# Point mutations in a minibinder against a SnoaL-like protein

The target is a SnoaL-like domain-containing protein from Actinomycetes.

Target sequence: MSENKRTVERYLDGFRKNDHAQILSCLTDDITWTVYGAFKLSGKQAYDEAIDGPGFIQPPTLDLVRMVEQDDVIMAELTGEARRTDGSVMRMSMAEVFVMRGGLIAERRAWVIELKENDHR

Starting binder sequence: RLFAPFGFGAQEYPDNPEDALAMIEKDLRYLRPELRRLRADGDADPNEIRSVERKIRTLERMRRQALAAMQ

Here is the predicted structure of the unmutated complex.
Amino acid sequence: MSENKRTVERYLDGFRKNDHAQILSCLTDDITWTVYGAFKLSGKQAYDEAIDGPGFIQPPTLDLVRMVEQDDVIMAELTGEARRTDGSVMRMSMAEVFVMRGGLIAERRAWVIELKENDHR
Amino acid sequence: RLFAPFGFGAQEYPDNPEDALAMIEKDLRYLRPELRRLRADGDADPNEIRSVERKIRTLERMRRQALAAMQ
């Protein structure tokens, strides 16, 4: 497994443990994160403030379906669940692009689709 | 439209700023007492306190945005 894929796996593991230091250590200082249709943010300070969703209980459940890598780009397919403080669960299917630089994530671009009541796992 | 990030996605808020404000204030009513309890607890994990503080800051910023949209 490549160094870049190991970085992305260490990054995802940080979310499963809600370990902010581990997550941030996988990023460049000038990290950008885009969720298409929602927001864009830059830098580790903004990133750190974005990890813990105010209406959610950490950690989320994340399932990495696959990663593919070409050059310095990793595309990842994920599914996940985030539990809200009211007990409801947000289920998601995600496609993510990670642009790597020096073995770290420099750019994260995500397509996040909330799954409705139908059977999408 | 307002969004709150949560590490791998975003919670979308209603388009109507009054409804968005109501949702924001509901979360603040939960989190503010939680922060007070954690600060009063001599055994509280400092990382847990910081997490709740970050969440409250995010909601307060969004509350200002929702109020501004109601002008």
């Amino acid at each position: 497994m490549s160094e870049n894929k190991r970085t992305v796996e260490r990054y995802l593991d940080g979310f499963r443990k809600n370990d902010h230091a581990q997550i941030l250590s996988c990023l460049t200082d000038d990290i950008t994160w885009t969720v298409y249709g929602a927001f864009k943010l830059s830098g580790k300070q903004a990133y750190d403030e974005a990890i813990d969703g105010p209406g959610f209980i950490q950690p989320p459940t994340l399932d990495l379906v696959r990663m593919v890598e070409q050059d310095d780009v990793i595309m990842a397919e994920l599914t996940g669940e985030a539990r809200r403080t009211d007990g409801s669960v947000m289920r998601m299917s995600m496609a993510e692009v990670f642009v790597m630089r020096g073995g770290l994530i420099a750019e994260r671009r995500a397509w996040v689709i909330e799954l409705k009541e139908n059977d999408h796992r | 439209r307002l969004f709150a990030p949560f590490g791998f996605g975003a919670q979308e808020y209603p388009d109507n700023p009054e409804d968005a404000l109501a949702m924001i204030e509901k979360d603040l009513r939960y989190l503010r007492p939680e922060l007070r309890r954690l600060r009063a607890d001599g055994d509280a994990d400092p990382n847990e306190i910081r997490s709740v503080e970050r969440k409250i800051r995010t909601l307060e910023r969004m509350r200002r945005q929702a109020l501004a949209a109601m002008q």

All structures and binding effects described here are computed predictions that only experiments could confirm.

## R54→L

In the starting design, which serves as the parent, R54 of helix 2 lies against target H20 and forms a salt bridge with target D48. With leucine in its place, predicted binding is essentially unchanged, and the parent is kept. L54 touches target E49 instead, suggesting that the salt bridge is dispensable.

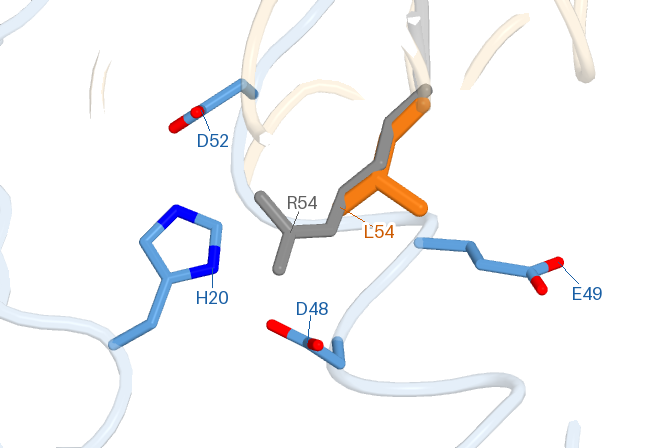
R54→L, with the old side chain in gray, the new one in orange, and target H20, D48, E49 and D52 in blue. The close-ups each come from a single predicted structure, whose polar contacts are dashed; the text follows the consensus of the predictions, so the two can differ.

## F8→P

Binder F8, in the loop between the two strands, contacts target P60, L62 and M94. The proline candidate is predicted to bind more weakly and is dropped. P8 trades target M94 for M92, and binder R57 loses its salt bridge, although the helices gain other contacts. Proline restricts the backbone and lacks an amide hydrogen, which may not suit this loop.

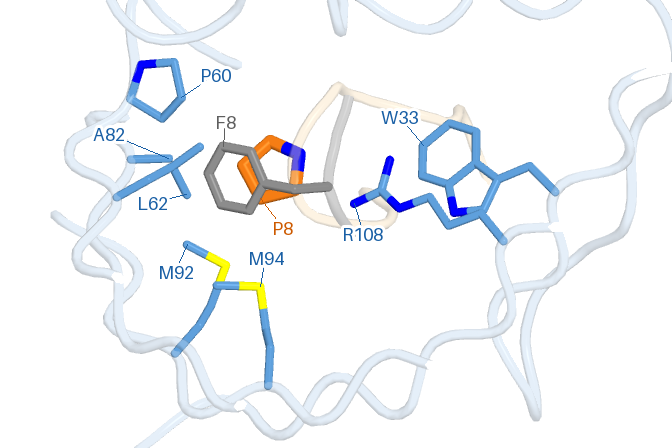
F8→P beside target P60, L62, M92 and M94.

## R57→H

R57 in binder helix 2 forms a salt bridge with target E49. Histidine makes no clear difference to the score, so the parent stands. H57 has no persistent partner, and the contacts of binder G7 with target I51 and binder R54 with target H20 lapse. The charge pair appears to contribute little.

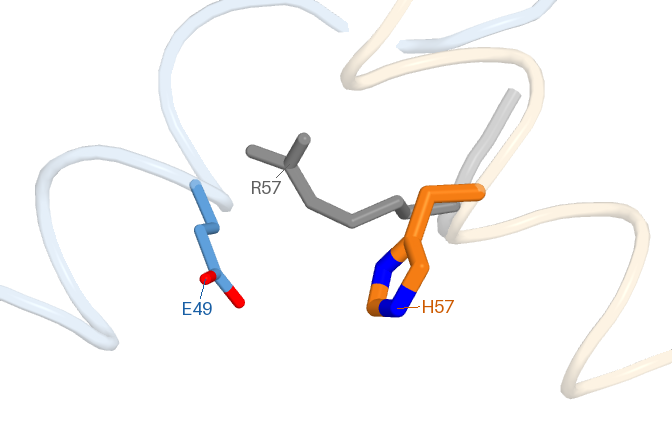
R57→H with target E49.

## G9→N

Binder loop residue G9 only grazes target W33, F39 and V112. Asparagine reduces predicted binding and is not retained. N9 rests against target V112, where its polar amide may shed water without finding a hydrogen-bond partner. The loop may also depend on glycine's backbone freedom.

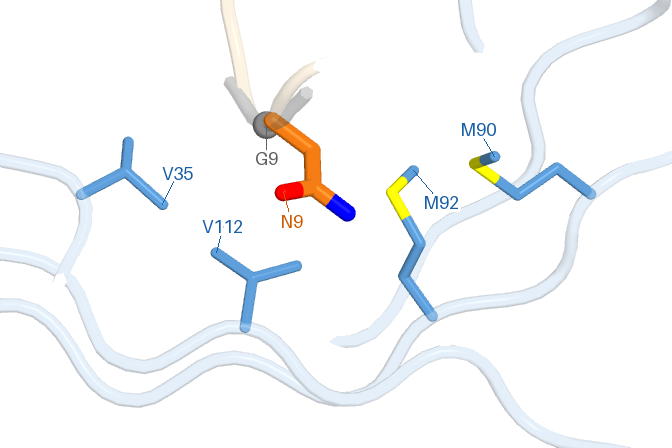
G9→N among target V35, M90, M92 and V112.

## K55→W

K55 in binder helix 2 runs along target D52, G53 and P54 and hydrogen-bonds to Q58 and the backbone of F56. The tryptophan candidate is far inferior by the score and is discarded. It cannot be placed reliably on the target, so its contacts are unknown. A bulky, rigid ring may fit poorly where the slender lysine lies.

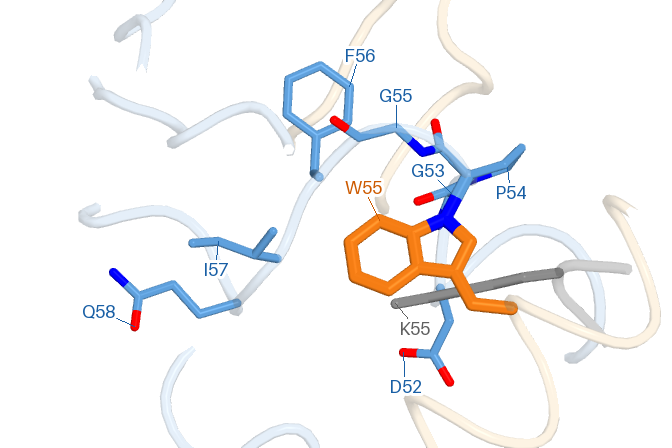
K55→W with the target segment from D52 to Q58.

## F3→V

On binder strand 1, F3 rests against target A38. Valine leaves predicted binding about level, and the parent is unchanged. V3 merely brushes target A38 and F39. Elsewhere, binder D27 gains a hydrogen bond to target T85, while binder P5, R54 and R57 lose contacts. The aromatic ring seems unnecessary here.

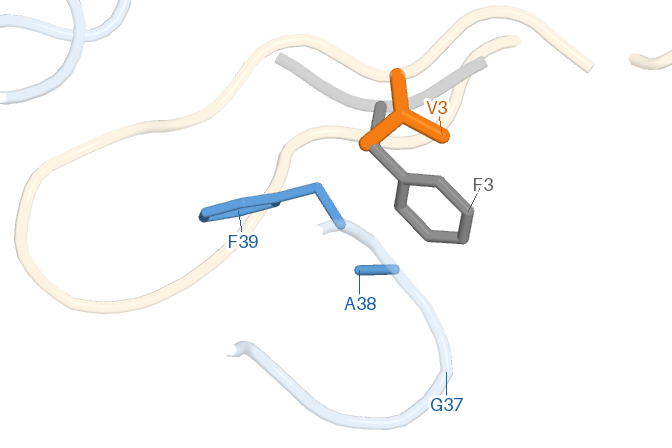
F3→V beside target G37, A38 and F39.

## F3→M

This mutation replaces the same binder ring, next to target A38, with a flexible hydrophobic chain. The candidate is comparable to the parent by the score and is not adopted. M3 preserves the A38 contact, binder D27 again bonds to target T85, and binder P5 loses touch with target W33. Position 3 apparently accepts varied nonpolar shapes.

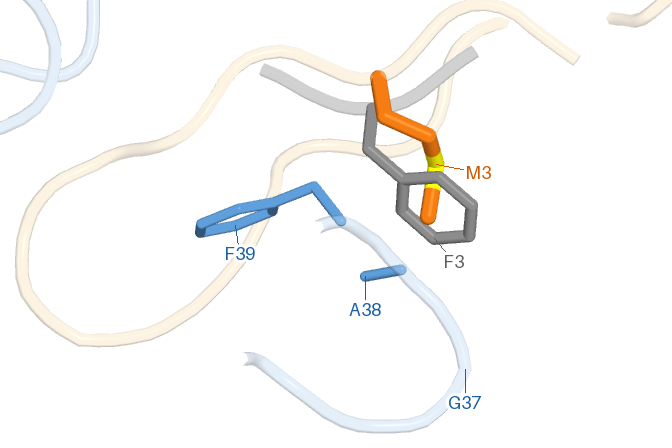
F3→M beside target G37, A38 and F39.

## K55→L

Leucine removes the amine through which binder K55 bonds to target F56 and Q58. Predicted binding holds roughly steady, and the parent remains. The binder shifts position, bringing L55 against target P54, I57 and T85. Its helix 1 gains contacts with target T85 and D86, while its strand 1 loses those with target A38, A50 and P54. The new arrangement may offset the missing hydrogen bonds.

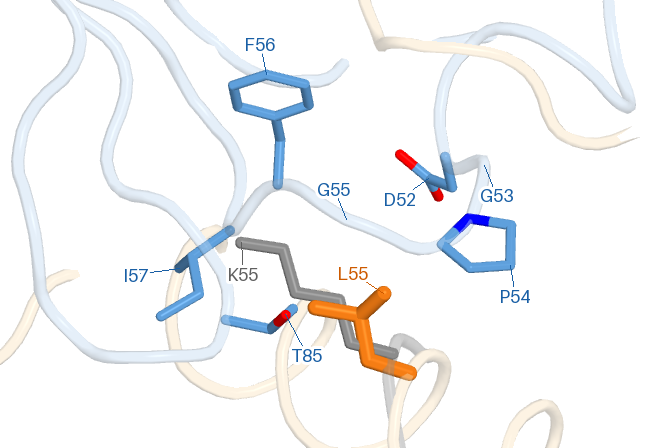
K55→L, with the old binder overlaid on the new pose, near target P54, I57 and T85.

## K55→H

Histidine puts a short, mostly neutral ring where binder K55 stretches past target P54 to Q58. Predicted binding is reduced, so lysine stays. No dependable bound structure emerges, but histidine plausibly lacks the reach to reproduce lysine's hydrogen bonds and finds nothing to replace them.

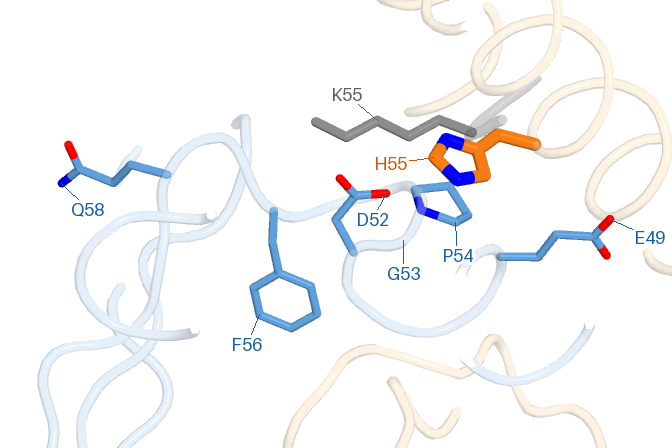
K55→H with target D52, G53, P54, F56 and Q58.

## A10→V

A10 on binder strand 2 touches target F39. The valine candidate is predicted to bind about as tightly as the parent and is not carried forward. V10 keeps that contact, while binder F6 gains target G53 and binder F8 gains target Y11 and L78. The salt bridges of binder R54 and R57 both disappear, so small gains and losses may cancel.

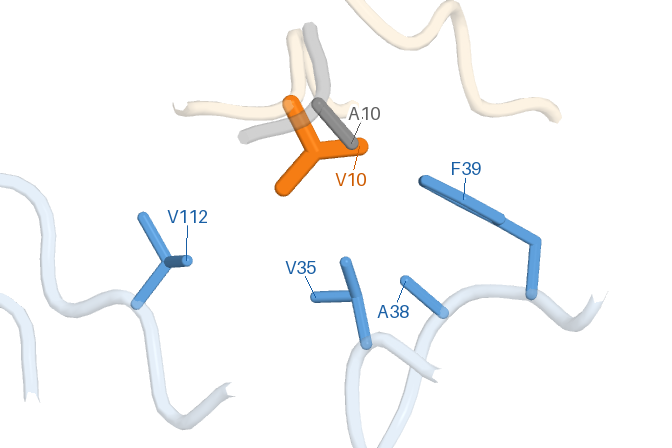
A10→V among target V35, A38, F39 and V112.

## F8→Q

Glutamine replaces the binder ring that contacts target P60, L62 and M94. Predicted binding is improved, and this candidate becomes the parent. Q8 retains those neighbors and adds target M92, although binder P5 loses target W33 and binder R54 loses target H20. A flexible side chain may fit this pocket more comfortably than phenylalanine, without constraining the backbone as proline does. No new hydrogen bond accounts for the gain.

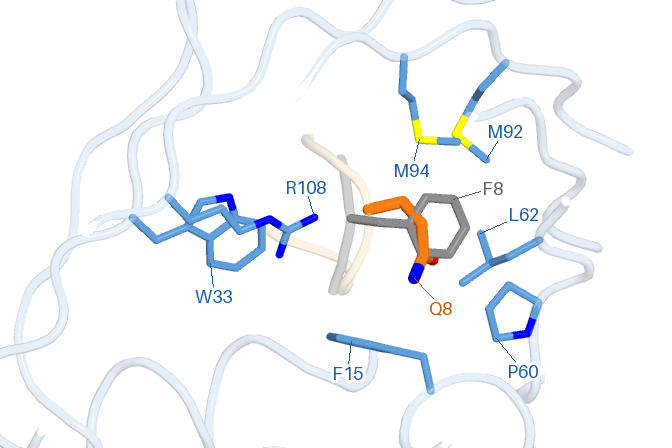
F8→Q among target F15, W33, P60, L62, M92, M94 and R108.

## D27→V

In the new parent, D27 of helix 1 hydrogen-bonds to target T85. With valine, the binder is predicted to bind much more weakly, and the mutation is rejected. Its placement on the target is too uncertain for contacts to explain the result. A branched nonpolar side chain might crowd this site or disturb the helix.

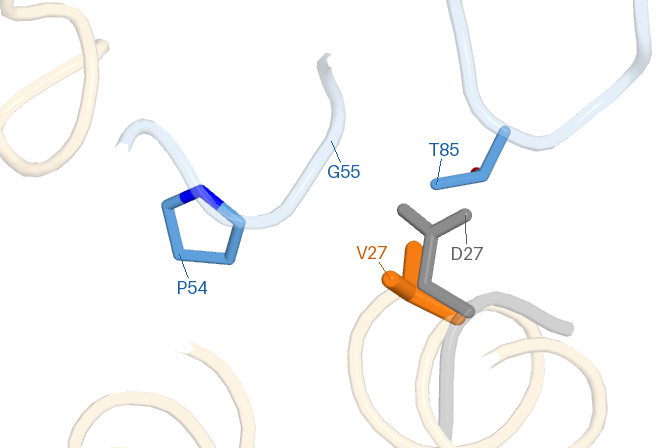
D27→V near target P54, G55 and T85.

## F6→W

Binder loop residue F6 nestles among target F56, M90 and M92. Tryptophan is inferior by the score, so phenylalanine is kept. W6 adds target G53 and A82 but loses M90, and binder Q8 parts from target M94. The larger ring probably changes how the loop sits in the pocket.

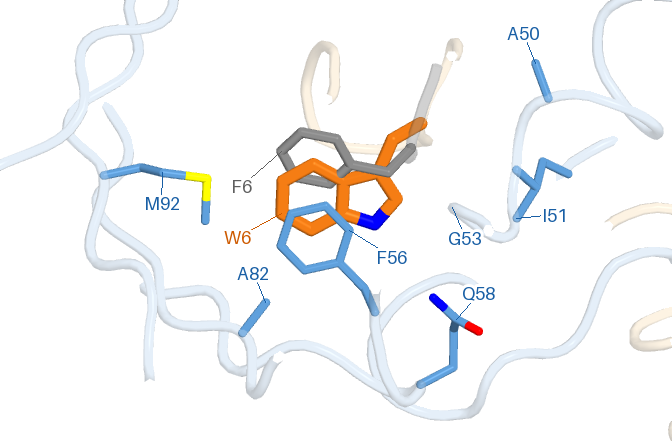
F6→W among target G53, F56, A82 and M92.

## S51→Q

S51 in binder helix 2 hydrogen-bonds to target D52. Lengthening it to glutamine weakens predicted binding, and the parent is retained. Q51 keeps the bond and also lies against D52, and other contacts appear nearby. However, binder K55 loses its bond to target Q58 and binder Q8 loses target M94, which may outweigh the additions.

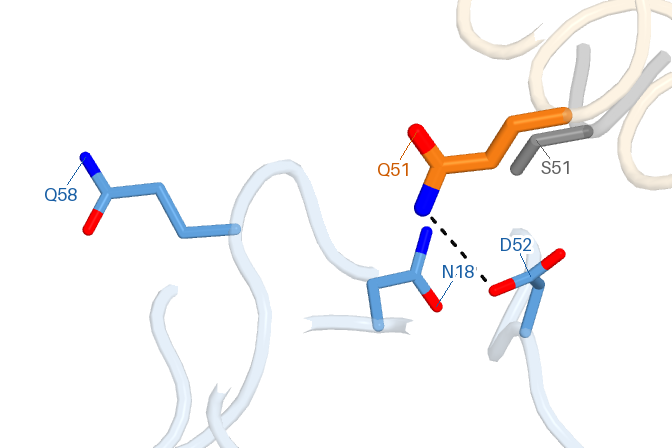
S51→Q with target N18, D52 and Q58.

## K55→M

Methionine resembles binder K55 in shape but lacks the amine that bonds to target F56 and Q58. Predicted binding is sharply reduced, and the candidate is set aside. M55 touches target D52 and P54 but makes neither hydrogen bond. Those bonds likely matter unless a rearrangement compensates, as may happen with leucine in the earlier parent.

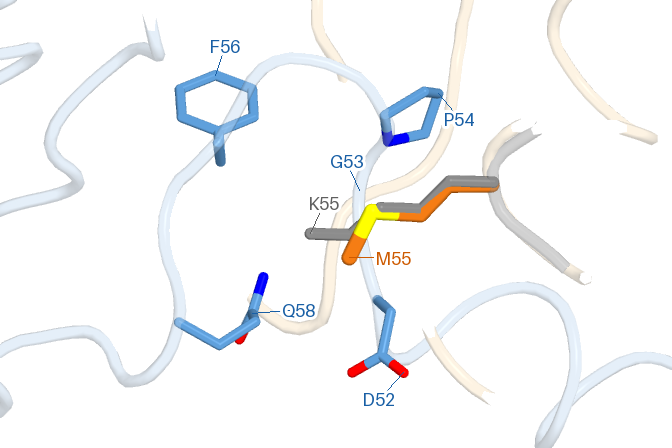
K55→M with target D52, G53, P54, F56 and Q58.

## D27→G

Glycine removes the side chain of binder D27, the helix 1 partner of target T85. This candidate is predicted to bind far more tightly and becomes the parent. G27 has no lasting contact with the target, and binder R54 regains target H20, which hardly explains so large an effect. Removing bulk may relieve crowding or let the helix settle differently. Since glycine and valine both lack aspartate's hydrogen-bonding group, its loss alone is unlikely to explain the valine result.

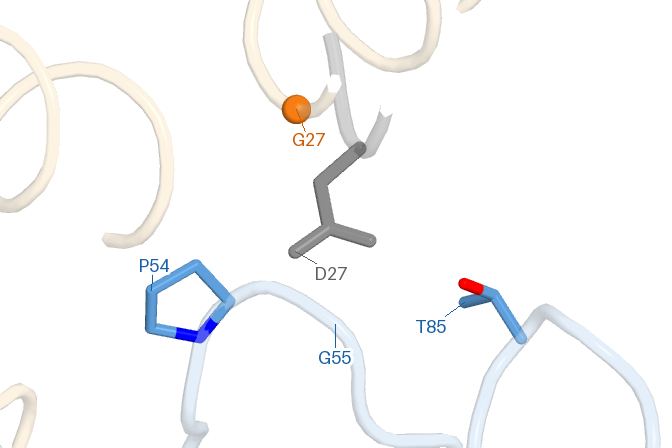
D27→G near target P54, G55 and T85.

## F8→Q with D27→G

The best design overall carries F8→Q and D27→G. It is far superior to the starting design by the score, and its interface is modelled with confidence.

Final binder sequence: RLFAPFGQGAQEYPDNPEDALAMIEKGLRYLRPELRRLRADGDADPNEIRSVERKIRTLERMRRQALAAMQ

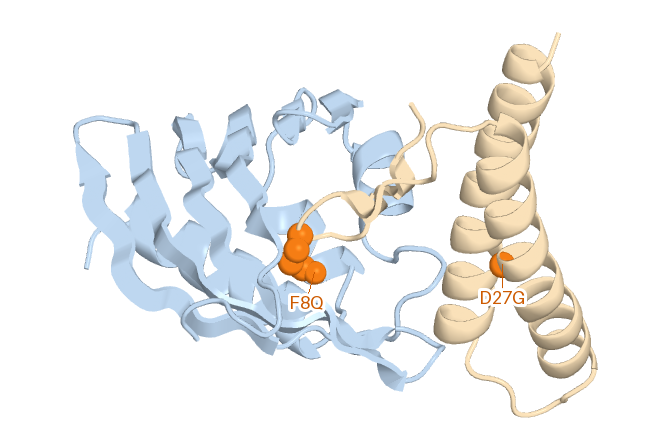
The final complex, with the target in pale blue, the binder in pale orange, and the changes F8→Q and D27→G as orange spheres.

## What the predictions favor

The predictions favor a binder loop seated in the target's largely hydrophobic pocket. Phenylalanine is preferred to tryptophan at position 6, against target F56, M90 and M92. Flexible glutamine is preferred at position 8, and glycine over asparagine at position 9. Binder G7, which is untested, makes backbone hydrogen bonds to target A50, I51 and R108.

On the binder helices, the favored residues are lysine at position 55, reaching target F56 and Q58, a small polar serine at position 51 beside target D52, and glycine at position 27 near target T85. Binder positions 3 and 10 tolerate the nonpolar replacements tried, and the salt bridges at positions 54 and 57 appear optional.

The predictions disfavor proline at binder position 8, added bulk at positions 6, 9 and 51, valine at position 27, and aromatic rings or methionine at position 55, where leucine breaks even in a shifted pose.